# Antibody Fv variants against a bacterial DUF2922 protein

The target is a bacterial DUF2922 domain-containing protein, and the sequence used here may represent a single domain of it. The site spans one face of a helix, the loop that follows it, and neighbouring strand and loop residues.

Target sequence: MATTQTLQMSFINQAGTRTTISLDNPKDTLTEAEVVAAMDQIIAKNIFNTSGGDLVAKHSAQIIDRTVNVVFEQ

Starting antibody Fv: VH: QVQLVQSGAEVKKPGASVKVSCKASGYYFILHLIHWVRQAPGQGLEWMGYIFDLYRFAKYNEKFRGKATMTSDTSASTAYMELSSLRSDDTAVYYCARLSFPSFAFAYWGQGTTVTVSS VL: DIVMTQSPSTLSASVGDRVTITCKASQDISNELAWYQQKPGKAPKLLISDATSLESGVPSRFSGSGSGTEFTLTISSLQPDDFATYFCQQGYDSSDTFGQGTKLEIK

Structure prediction before any mutation:
Amino acid sequence: MATTQTLQMSFINQAGTRTTISLDNPKDTLTEAEVVAAMDQIIAKNIFNTSGGDLVAKHSAQIIDRTVNVVFEQ
Amino acid sequence: QVQLVQSGAEVKKPGASVKVSCKASGYYFILHLIHWVRQAPGQGLEWMGYIFDLYRFAKYNEKFRGKATMTSDTSASTAYMELSSLRSDDTAVYYCARLSFPSFAFAYWGQGTTVTVSS
Amino acid sequence: DIVMTQSPSTLSASVGDRVTITCKASQDISNELAWYQQKPGKAPKLLISDATSLESGVPSRFSGSGSGTEFTLTISSLQPDDFATYFCQQGYDSSDTFGQGTKLEIK
Repeated sequence: MATTQTLQMSFINQAGTRTTISLDNPKDTLTEAEVVAAMDQIIAKNIFNTSGGDLVAKHSAQIIDRTVNVVFEQ
Repeated sequence: QVQLVQSGAEVKKPGASVKVSCKASGYYFILHLIHWVRQAPGQGLEWMGYIFDLYRFAKYNEKFRGKATMTSDTSASTAYMELSSLRSDDTAVYYCARLSFPSFAFAYWGQGTTVTVSS
Repeated sequence: DIVMTQSPSTLSASVGDRVTITCKASQDISNELAWYQQKPGKAPKLLISDATSLESGVPSRFSGSGSGTEFTLTISSLQPDDFATYFCQQGYDSSDTFGQGTKLEIK
């Protein structure tokens, strides 16, 4: 059984739609404070251009766990 | 302890290139910007742009587009700034810096790298 | 671009003097202003953030005031260690601009 993780940070753009920025295999010790600081930096410095305009607000952040059960392997 | 340690001084001829490094420690490098700031001899501080390691996304002060290229290496926790087609007026001290939160002020600075361009 | 203008460019003063350095922004930047001290051959050191918030470890003789377009750094009683160059910096937009600097020299 193998588990991988992805951090997903979701934002609201000027058009009111969502944009998600992802990090594969974040460190095990990742804290809410670190994620919130990164999200605030992304907004404040206008790092990303989207088809819906600038990112203007944080929406959510989550860790997605994906588990692969290998039933056969050579 | 957040630390930014830069590569050593460089002396270059006009037309050459130089690559300055900034090794970061004490924080989660991939989630933070590294900013670059120039200071010509006897002059003030001039923001050049930044690199965001997560997507290797760089934003440049328009004055330095085409002159500077900002990159990073996640596994080495290191940011780089390359200056191309050097001229004598590129002679300066180049700093890397990182913001602190929630103030968004530059609390953390490298020691600076002096680049001298002489014919 | 937001232009930051400092005055004066050079200031001569004696130990014990009260000095004031002014920074003007070309547009309203709310309280998004920082002050830095820089000594020859050294990187800048953050003194004040958000116009008035004193950074940890910075002596209380340093204070900042202002909002909008006009900001002031004050040193209430100069010490020998305070002779340096001072910069303001706006963090309001995505381009972080610095003032041109004020050199504080011993009279």

All structures are computed, as is every judgement that a mutation strengthens, weakens or maintains binding; none is measured. Each round is compared with the parent, the highest-ranking design up to that point. Residues marked heavy or light belong to the antibody, and all others to the target. Numbering is sequential along each chain and follows no antibody scheme.

## CDR-H1 and the target helix

Round 1 introduces heavy I30V + L31W, and predicted binding is much weaker. In the parent, heavy I30 rests against target L23, while heavy L31 touches A38 and hydrogen-bonds through its backbone to Q41. The variant cannot be placed reliably on the target. Tryptophan may crowd the helix and valine may fall short of L23, but the two effects cannot be separated.

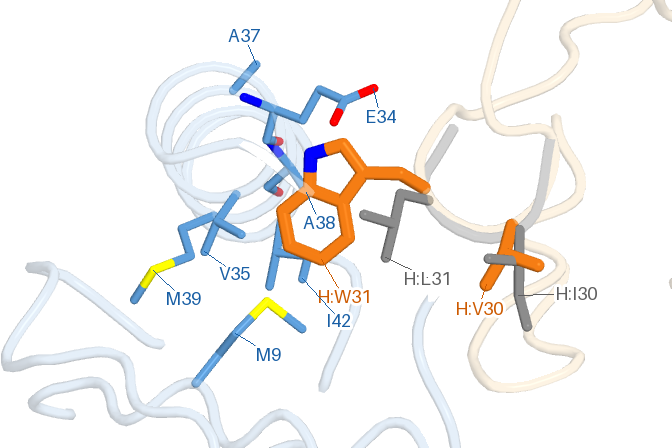
Heavy I30V + L31W overlaid on the parent's pose near target E34, A38 and I42, with old side chains gray, new ones orange and target residues blue. These views use one predicted model apiece and draw its polar contacts as dashes; only those that persist from model to model count as bonds in the text.

With heavy H32Q + L33Q, round 2 ranks far lower than the parent. Heavy H32 only grazes target Q41, whereas heavy L33 forms a backbone hydrogen bond to Q41 and lies against Q41, K45 and I47. No dependable complex emerges. A long polar side chain may fit poorly in the leucine's place, or the histidine may help to shape the loop.

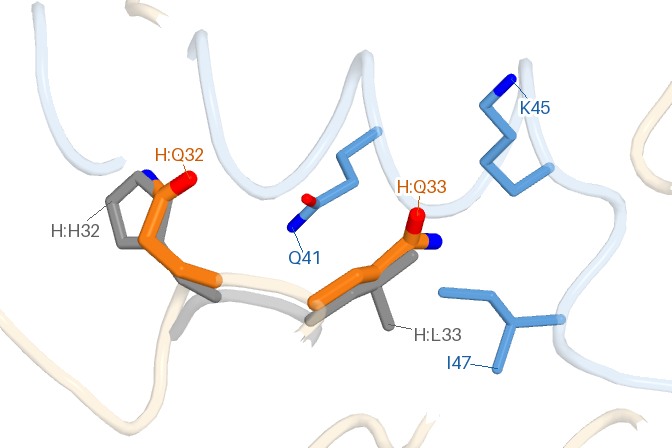
Heavy H32Q + L33Q overlaid on the parent's pose, with target Q41, K45 and I47.

## CDR-H3 and CDR-L3 at the helix end

Round 3 makes the single mutation heavy F104Y, which weakens predicted binding. The parent's phenylalanine, in CDR-H3, lies across target D40, Q41 and A44. Tyrosine adds only a hydroxyl, which suggests that the spot has little room for extra length or polarity, although the variant's placement is too uncertain to confirm this.

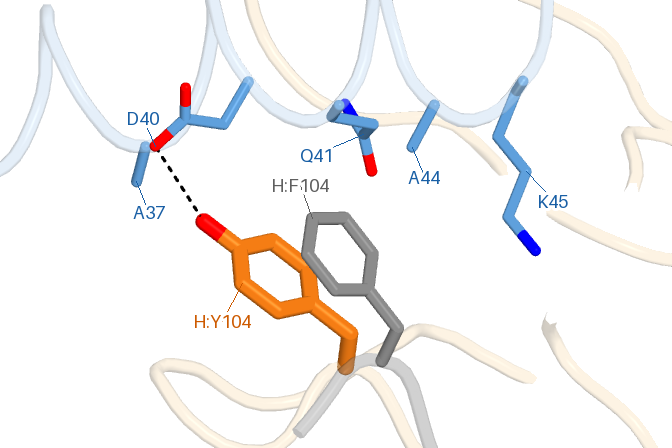
Heavy F104Y beside target D40, Q41, A44 and K45.

Light S94D, in round 4, leaves predicted binding essentially unchanged. The CDR-L3 serine contacts target K45, and the aspartate keeps that contact while also reaching N46. The new carboxylate forms no modelled salt bridge with K45, which already pairs with light D96, and this may be why the added charge brings no benefit. The mutation is not carried forward.

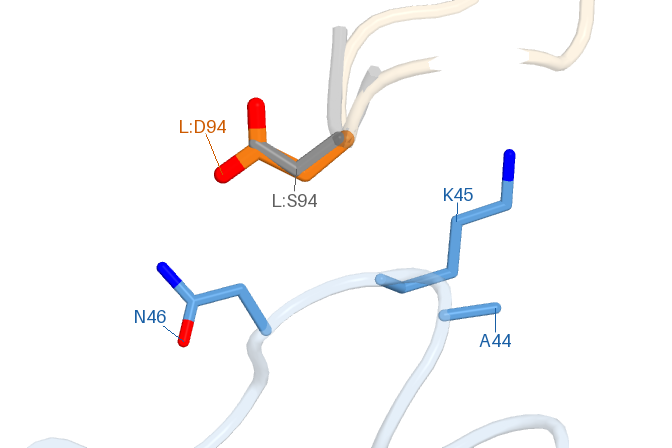
Light S94D beside target A44, K45 and N46.

## Aromatic side chains of CDR-H1 and CDR-H2

Round 5 combines heavy Y28E + F52Y and ranks far lower. Heavy Y28 normally lies against target L23, K27 and L30 and hydrogen-bonds to the K27 backbone. Heavy F52 sits among the nonpolar side chains of I42, I47 and F48. Both mutations bring polar groups to largely hydrophobic surfaces, a plausible cost, but the variant has no trustworthy pose in which to examine either.

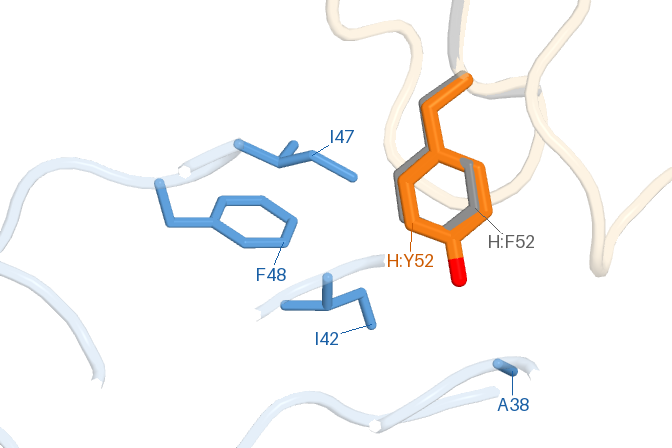
Heavy F52Y overlaid on the parent's pose, with target A38, I42, I47 and F48.

In round 6, heavy Y28Q alone makes predicted binding much weaker. The modelled complex is again uncertain, but here the loss belongs to a single position. Glutamine can form hydrogen bonds, yet it lacks the broad ring that covers target L23 and L30, so polar character alone appears unable to replace the tyrosine.

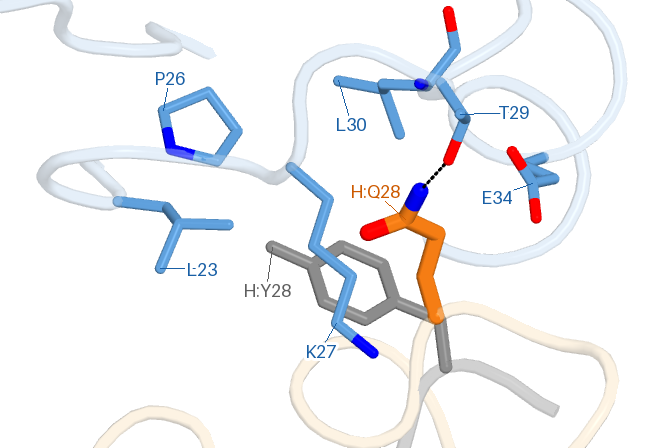
Heavy Y28Q near target L23, P26, K27 and L30.

Round 7 tests heavy Y28Q + K59Y, and the pair ranks far below the parent. Heavy K59, in CDR-H2, makes only a glancing contact with target K45, and no reliable structure shows where a tyrosine would go. Because heavy Y28Q is so costly by itself, the result says only that heavy K59Y does not rescue it.

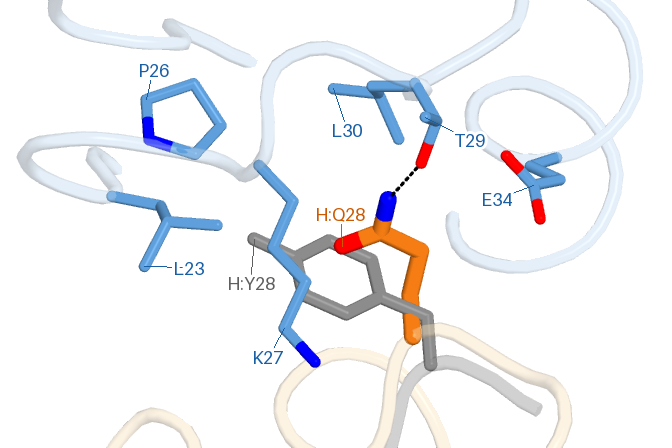
Heavy Y28Q in the double mutant, near target L23, K27, L30 and E34.

## The light-chain edge

Predicted binding is weaker with light S94L in round 8. The serine it replaces lies against target K45, and the leucine variant does not settle into a well-defined complex. Since aspartate is tolerated here, the position seems to prefer a polar side chain, as would suit the neighbouring K45 and N46.

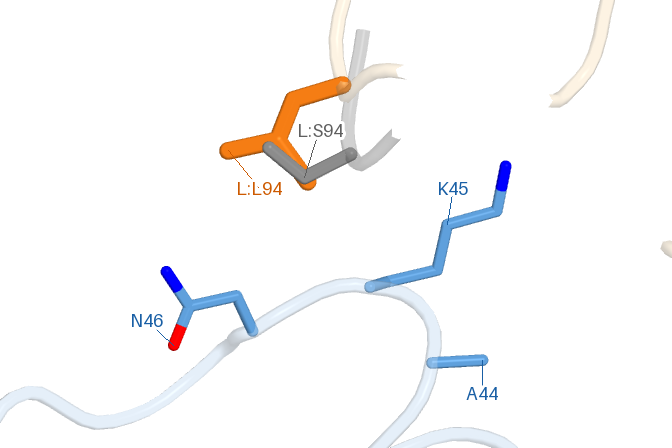
Light S94L beside target A44, K45 and N46.

## Heavy-chain loops across the strand and helix

Round 9, heavy Y28D + H32L, gives much weaker predicted binding. Aspartate is short and charged, an unlikely substitute for the ring that spans target L23, K27 and L30. The outcome agrees with the other replacements of heavy Y28. Without a credible pose or a single mutant, the cost of changing heavy H32, which scarcely reaches Q41, remains unknown.

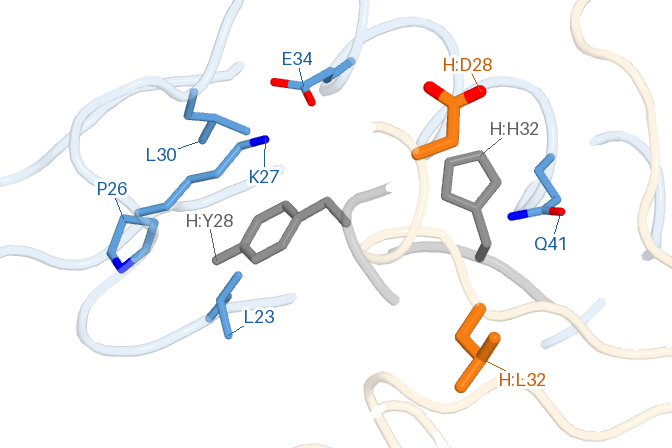
Heavy Y28D + H32L overlaid on the parent's pose, with target L23, K27, L30 and Q41.

Heavy L31W + F104R ranks far lower in round 10. The mutations enlarge the residue facing target A38 and put a positive charge where phenylalanine meets D40, Q41 and A44. Arginine could in principle pair with D40, but K45 is also near, and the variant's orientation is unresolved. Both designs containing heavy L31W fare poorly, which is consistent with crowding but does not isolate it.

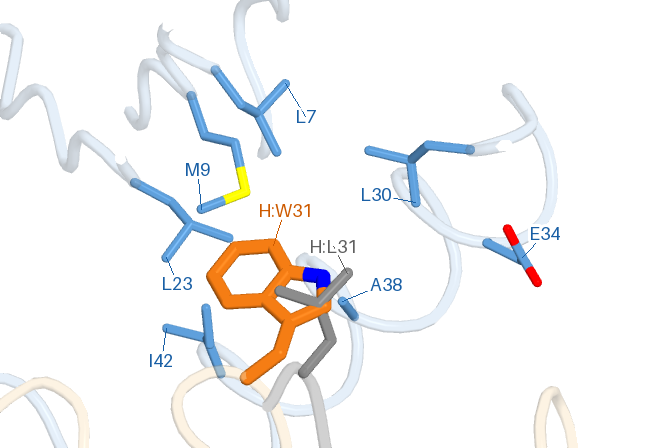
Heavy L31W among target M9, L23, L30, A38 and I42.

Round 11 introduces heavy F101L, and predicted binding is stronger. Leucine touches target A37 and Q41, just as phenylalanine does. The gains appear nearby: heavy F104 now reaches K45, and light G91 and light D93 form backbone hydrogen bonds to that lysine. The smaller CDR-H3 side chain may let the neighbouring loops settle closer to the helix end. This variant replaces the starting design as the parent.

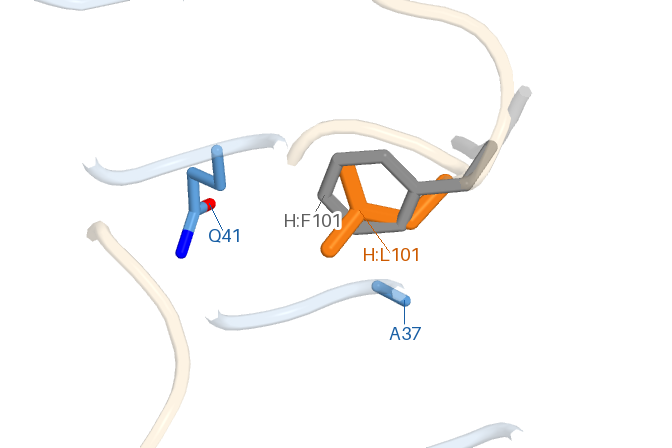
Heavy F101L against target A37 and Q41.

In round 12, heavy L31G + Y55F ranks far below the new parent. Glycine removes a side chain that now contacts both target L23 and A38, and it may loosen the backbone that bonds to Q41. Heavy Y55, in CDR-H2, lies against I21 and F48 and hydrogen-bonds to the S22 backbone, a bond for which phenylalanine lacks the hydroxyl. Either loss could matter, and the variant yields no clear binding mode.

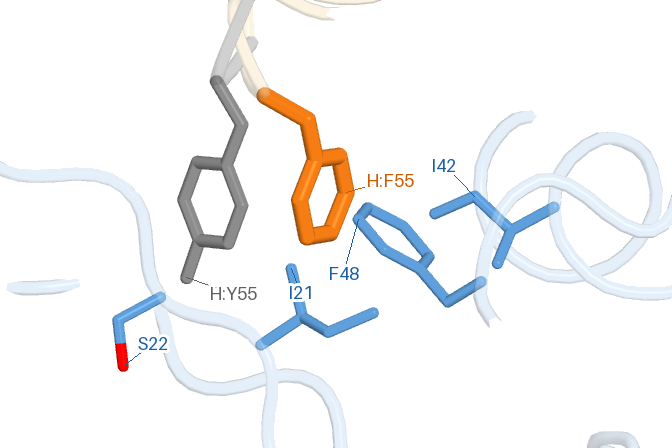
Heavy Y55F overlaid on the parent's pose, with target I21, S22, I42 and F48.

## Around target Q41 and K45

Round 13 pairs heavy L33S + F104L and ranks higher. Serine gives up the leucine's packing against target Q41, K45 and I47, but keeps the backbone hydrogen bond to Q41 and adds one from its side chain. Heavy L104 retains only the contact with A44. Heavy H35 gains contact with K45, and heavy L99 with Q41 and K45, while the backbone bonds from light G91 and light D93 to K45 disappear.

The smaller side chains may allow the helix to seat differently, with the serine hydroxyl well matched to the Q41 amide. Neither mutation is tested alone, and both pass into the parent.

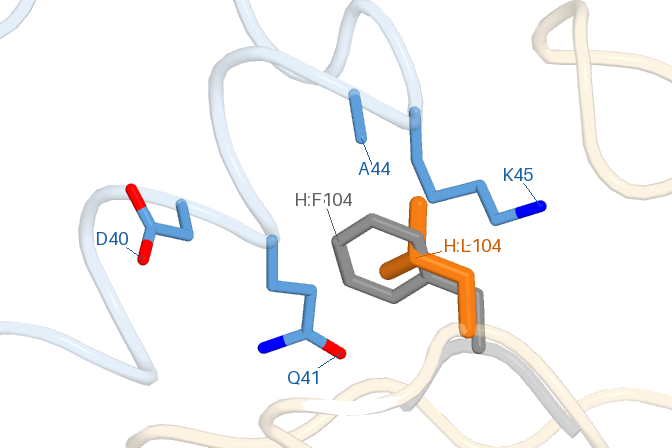
Heavy F104L beside target D40, Q41, A44 and K45.

Heavy K59L + light D93S strengthens predicted binding in round 14. Heavy position 59 stays at the fringe of target K45 and N46 with either side chain. Light D93 only brushes A44 and K45, whereas light S93 restores a backbone hydrogen bond to K45. Heavy F52 also gains contact with Q41, and heavy F57 with N49. The restored bond may help, as may the removal of a positive charge near K45, but the credit cannot be divided. Both mutations are carried forward.

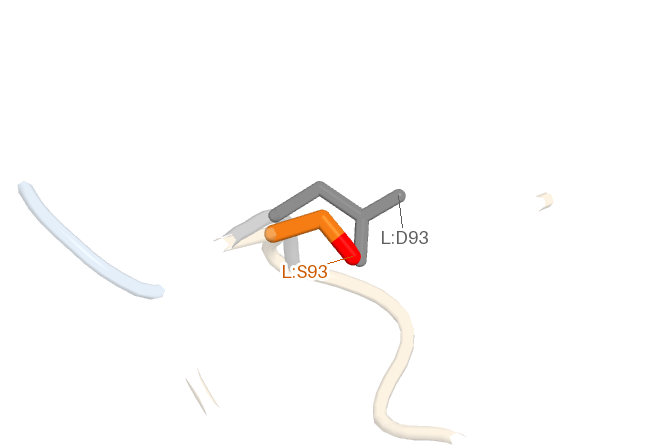
Light D93S, with no target residue close enough to be drawn.

## The target loops flanking the helix

Round 15 applies heavy Y28Q to the updated parent, and predicted binding is much weaker. This time the modelled complex can be read. Glutamine still touches target K27 but loses L23, L30 and the hydrogen bond to the K27 backbone. Farther away, heavy F52 loses Q41, and heavy F57 loses F48 and N49. The tyrosine, which the parent keeps, thus appears to steady the interface well beyond its own contacts.

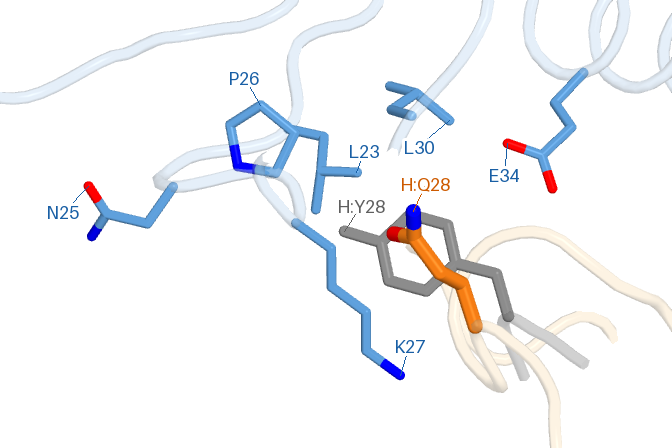
Heavy Y28Q near target L23, N25, K27 and L30.

Round 16 tests heavy S33M + F57T, which ranks lower. Methionine keeps the backbone bond to target Q41 and packs against Q41 and K45, but forfeits the serine's side-chain bond. Threonine holds only I47, where phenylalanine also covers F48 and N49. Light G91 regains its backbone bond to K45, yet heavy L31 loses L23 and heavy F52 loses Q41 and I47. Thinner hydrophobic coverage, the missing hydroxyl or both may explain the decline, and neither mutation is kept.

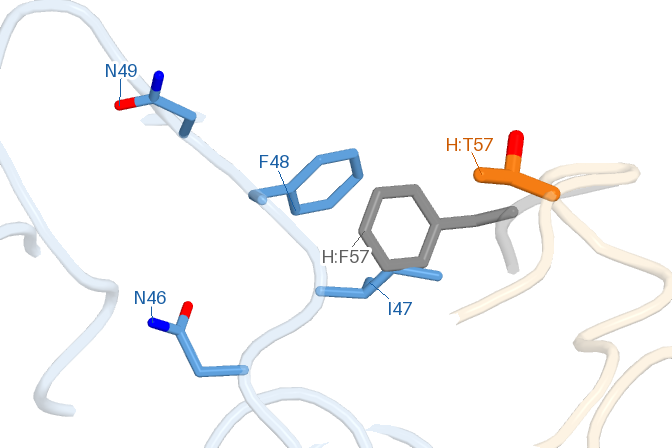
Heavy F57T beside target N46, I47, F48 and N49.

## The interface as a whole

The design from round 14 ranks highest overall. It carries heavy L33S + K59L + F101L + F104L and light D93S, and its predicted binding is much stronger than that of the starting design, with a confidently modelled interface.

Its sequence: VH: QVQLVQSGAEVKKPGASVKVSCKASGYYFILHSIHWVRQAPGQGLEWMGYIFDLYRFALYNEKFRGKATMTSDTSASTAYMELSSLRSDDTAVYYCARLSLPSLAFAYWGQGTTVTVSS VL: DIVMTQSPSTLSASVGDRVTITCKASQDISNELAWYQQKPGKAPKLLISDATSLESGVPSRFSGSGSGTEFTLTISSLQPDDFATYFCQQGYSSSDTFGQGTKLEIK

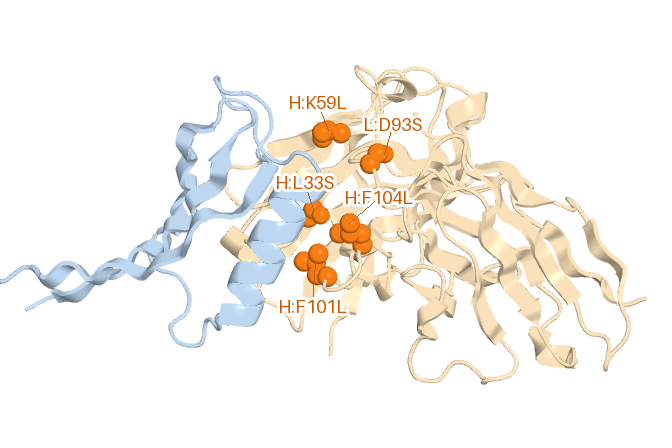
The whole final complex, with the target pale blue, the antibody pale orange and the side chains that differ from the start as orange spheres.

The predictions favor a binder that covers this target's hydrophobic surfaces with aromatic and aliphatic side chains. The clearest case is tyrosine at heavy 28, against target L23, K27 and L30, with heavy I30, L31 and L54 also meeting L23. Heavy Y50, F52, Y55 and F57 together cover target I21, I42, I47 and F48, and the two tyrosines add hydrogen bonds to the target backbone. Support for these CDR-H2 rings comes from contacts and paired mutations only.

Along the helix, the predictions favor more compact residues: leucine at heavy 101 and, as a pair, leucine at heavy 104 with a serine at heavy 33 that bonds to target Q41. At the helix end, they favor polar partners for target K45, including the salt bridge from light D96, a backbone bond from light S93, and serine or aspartate at light 94.

They argue against replacing heavy Y28 with glutamine, and probably with an acidic residue, against adding a hydroxyl to heavy F104, and against placing leucine at light 94. On the less direct evidence of paired mutations, tryptophan and glycine at heavy 31 are also best avoided.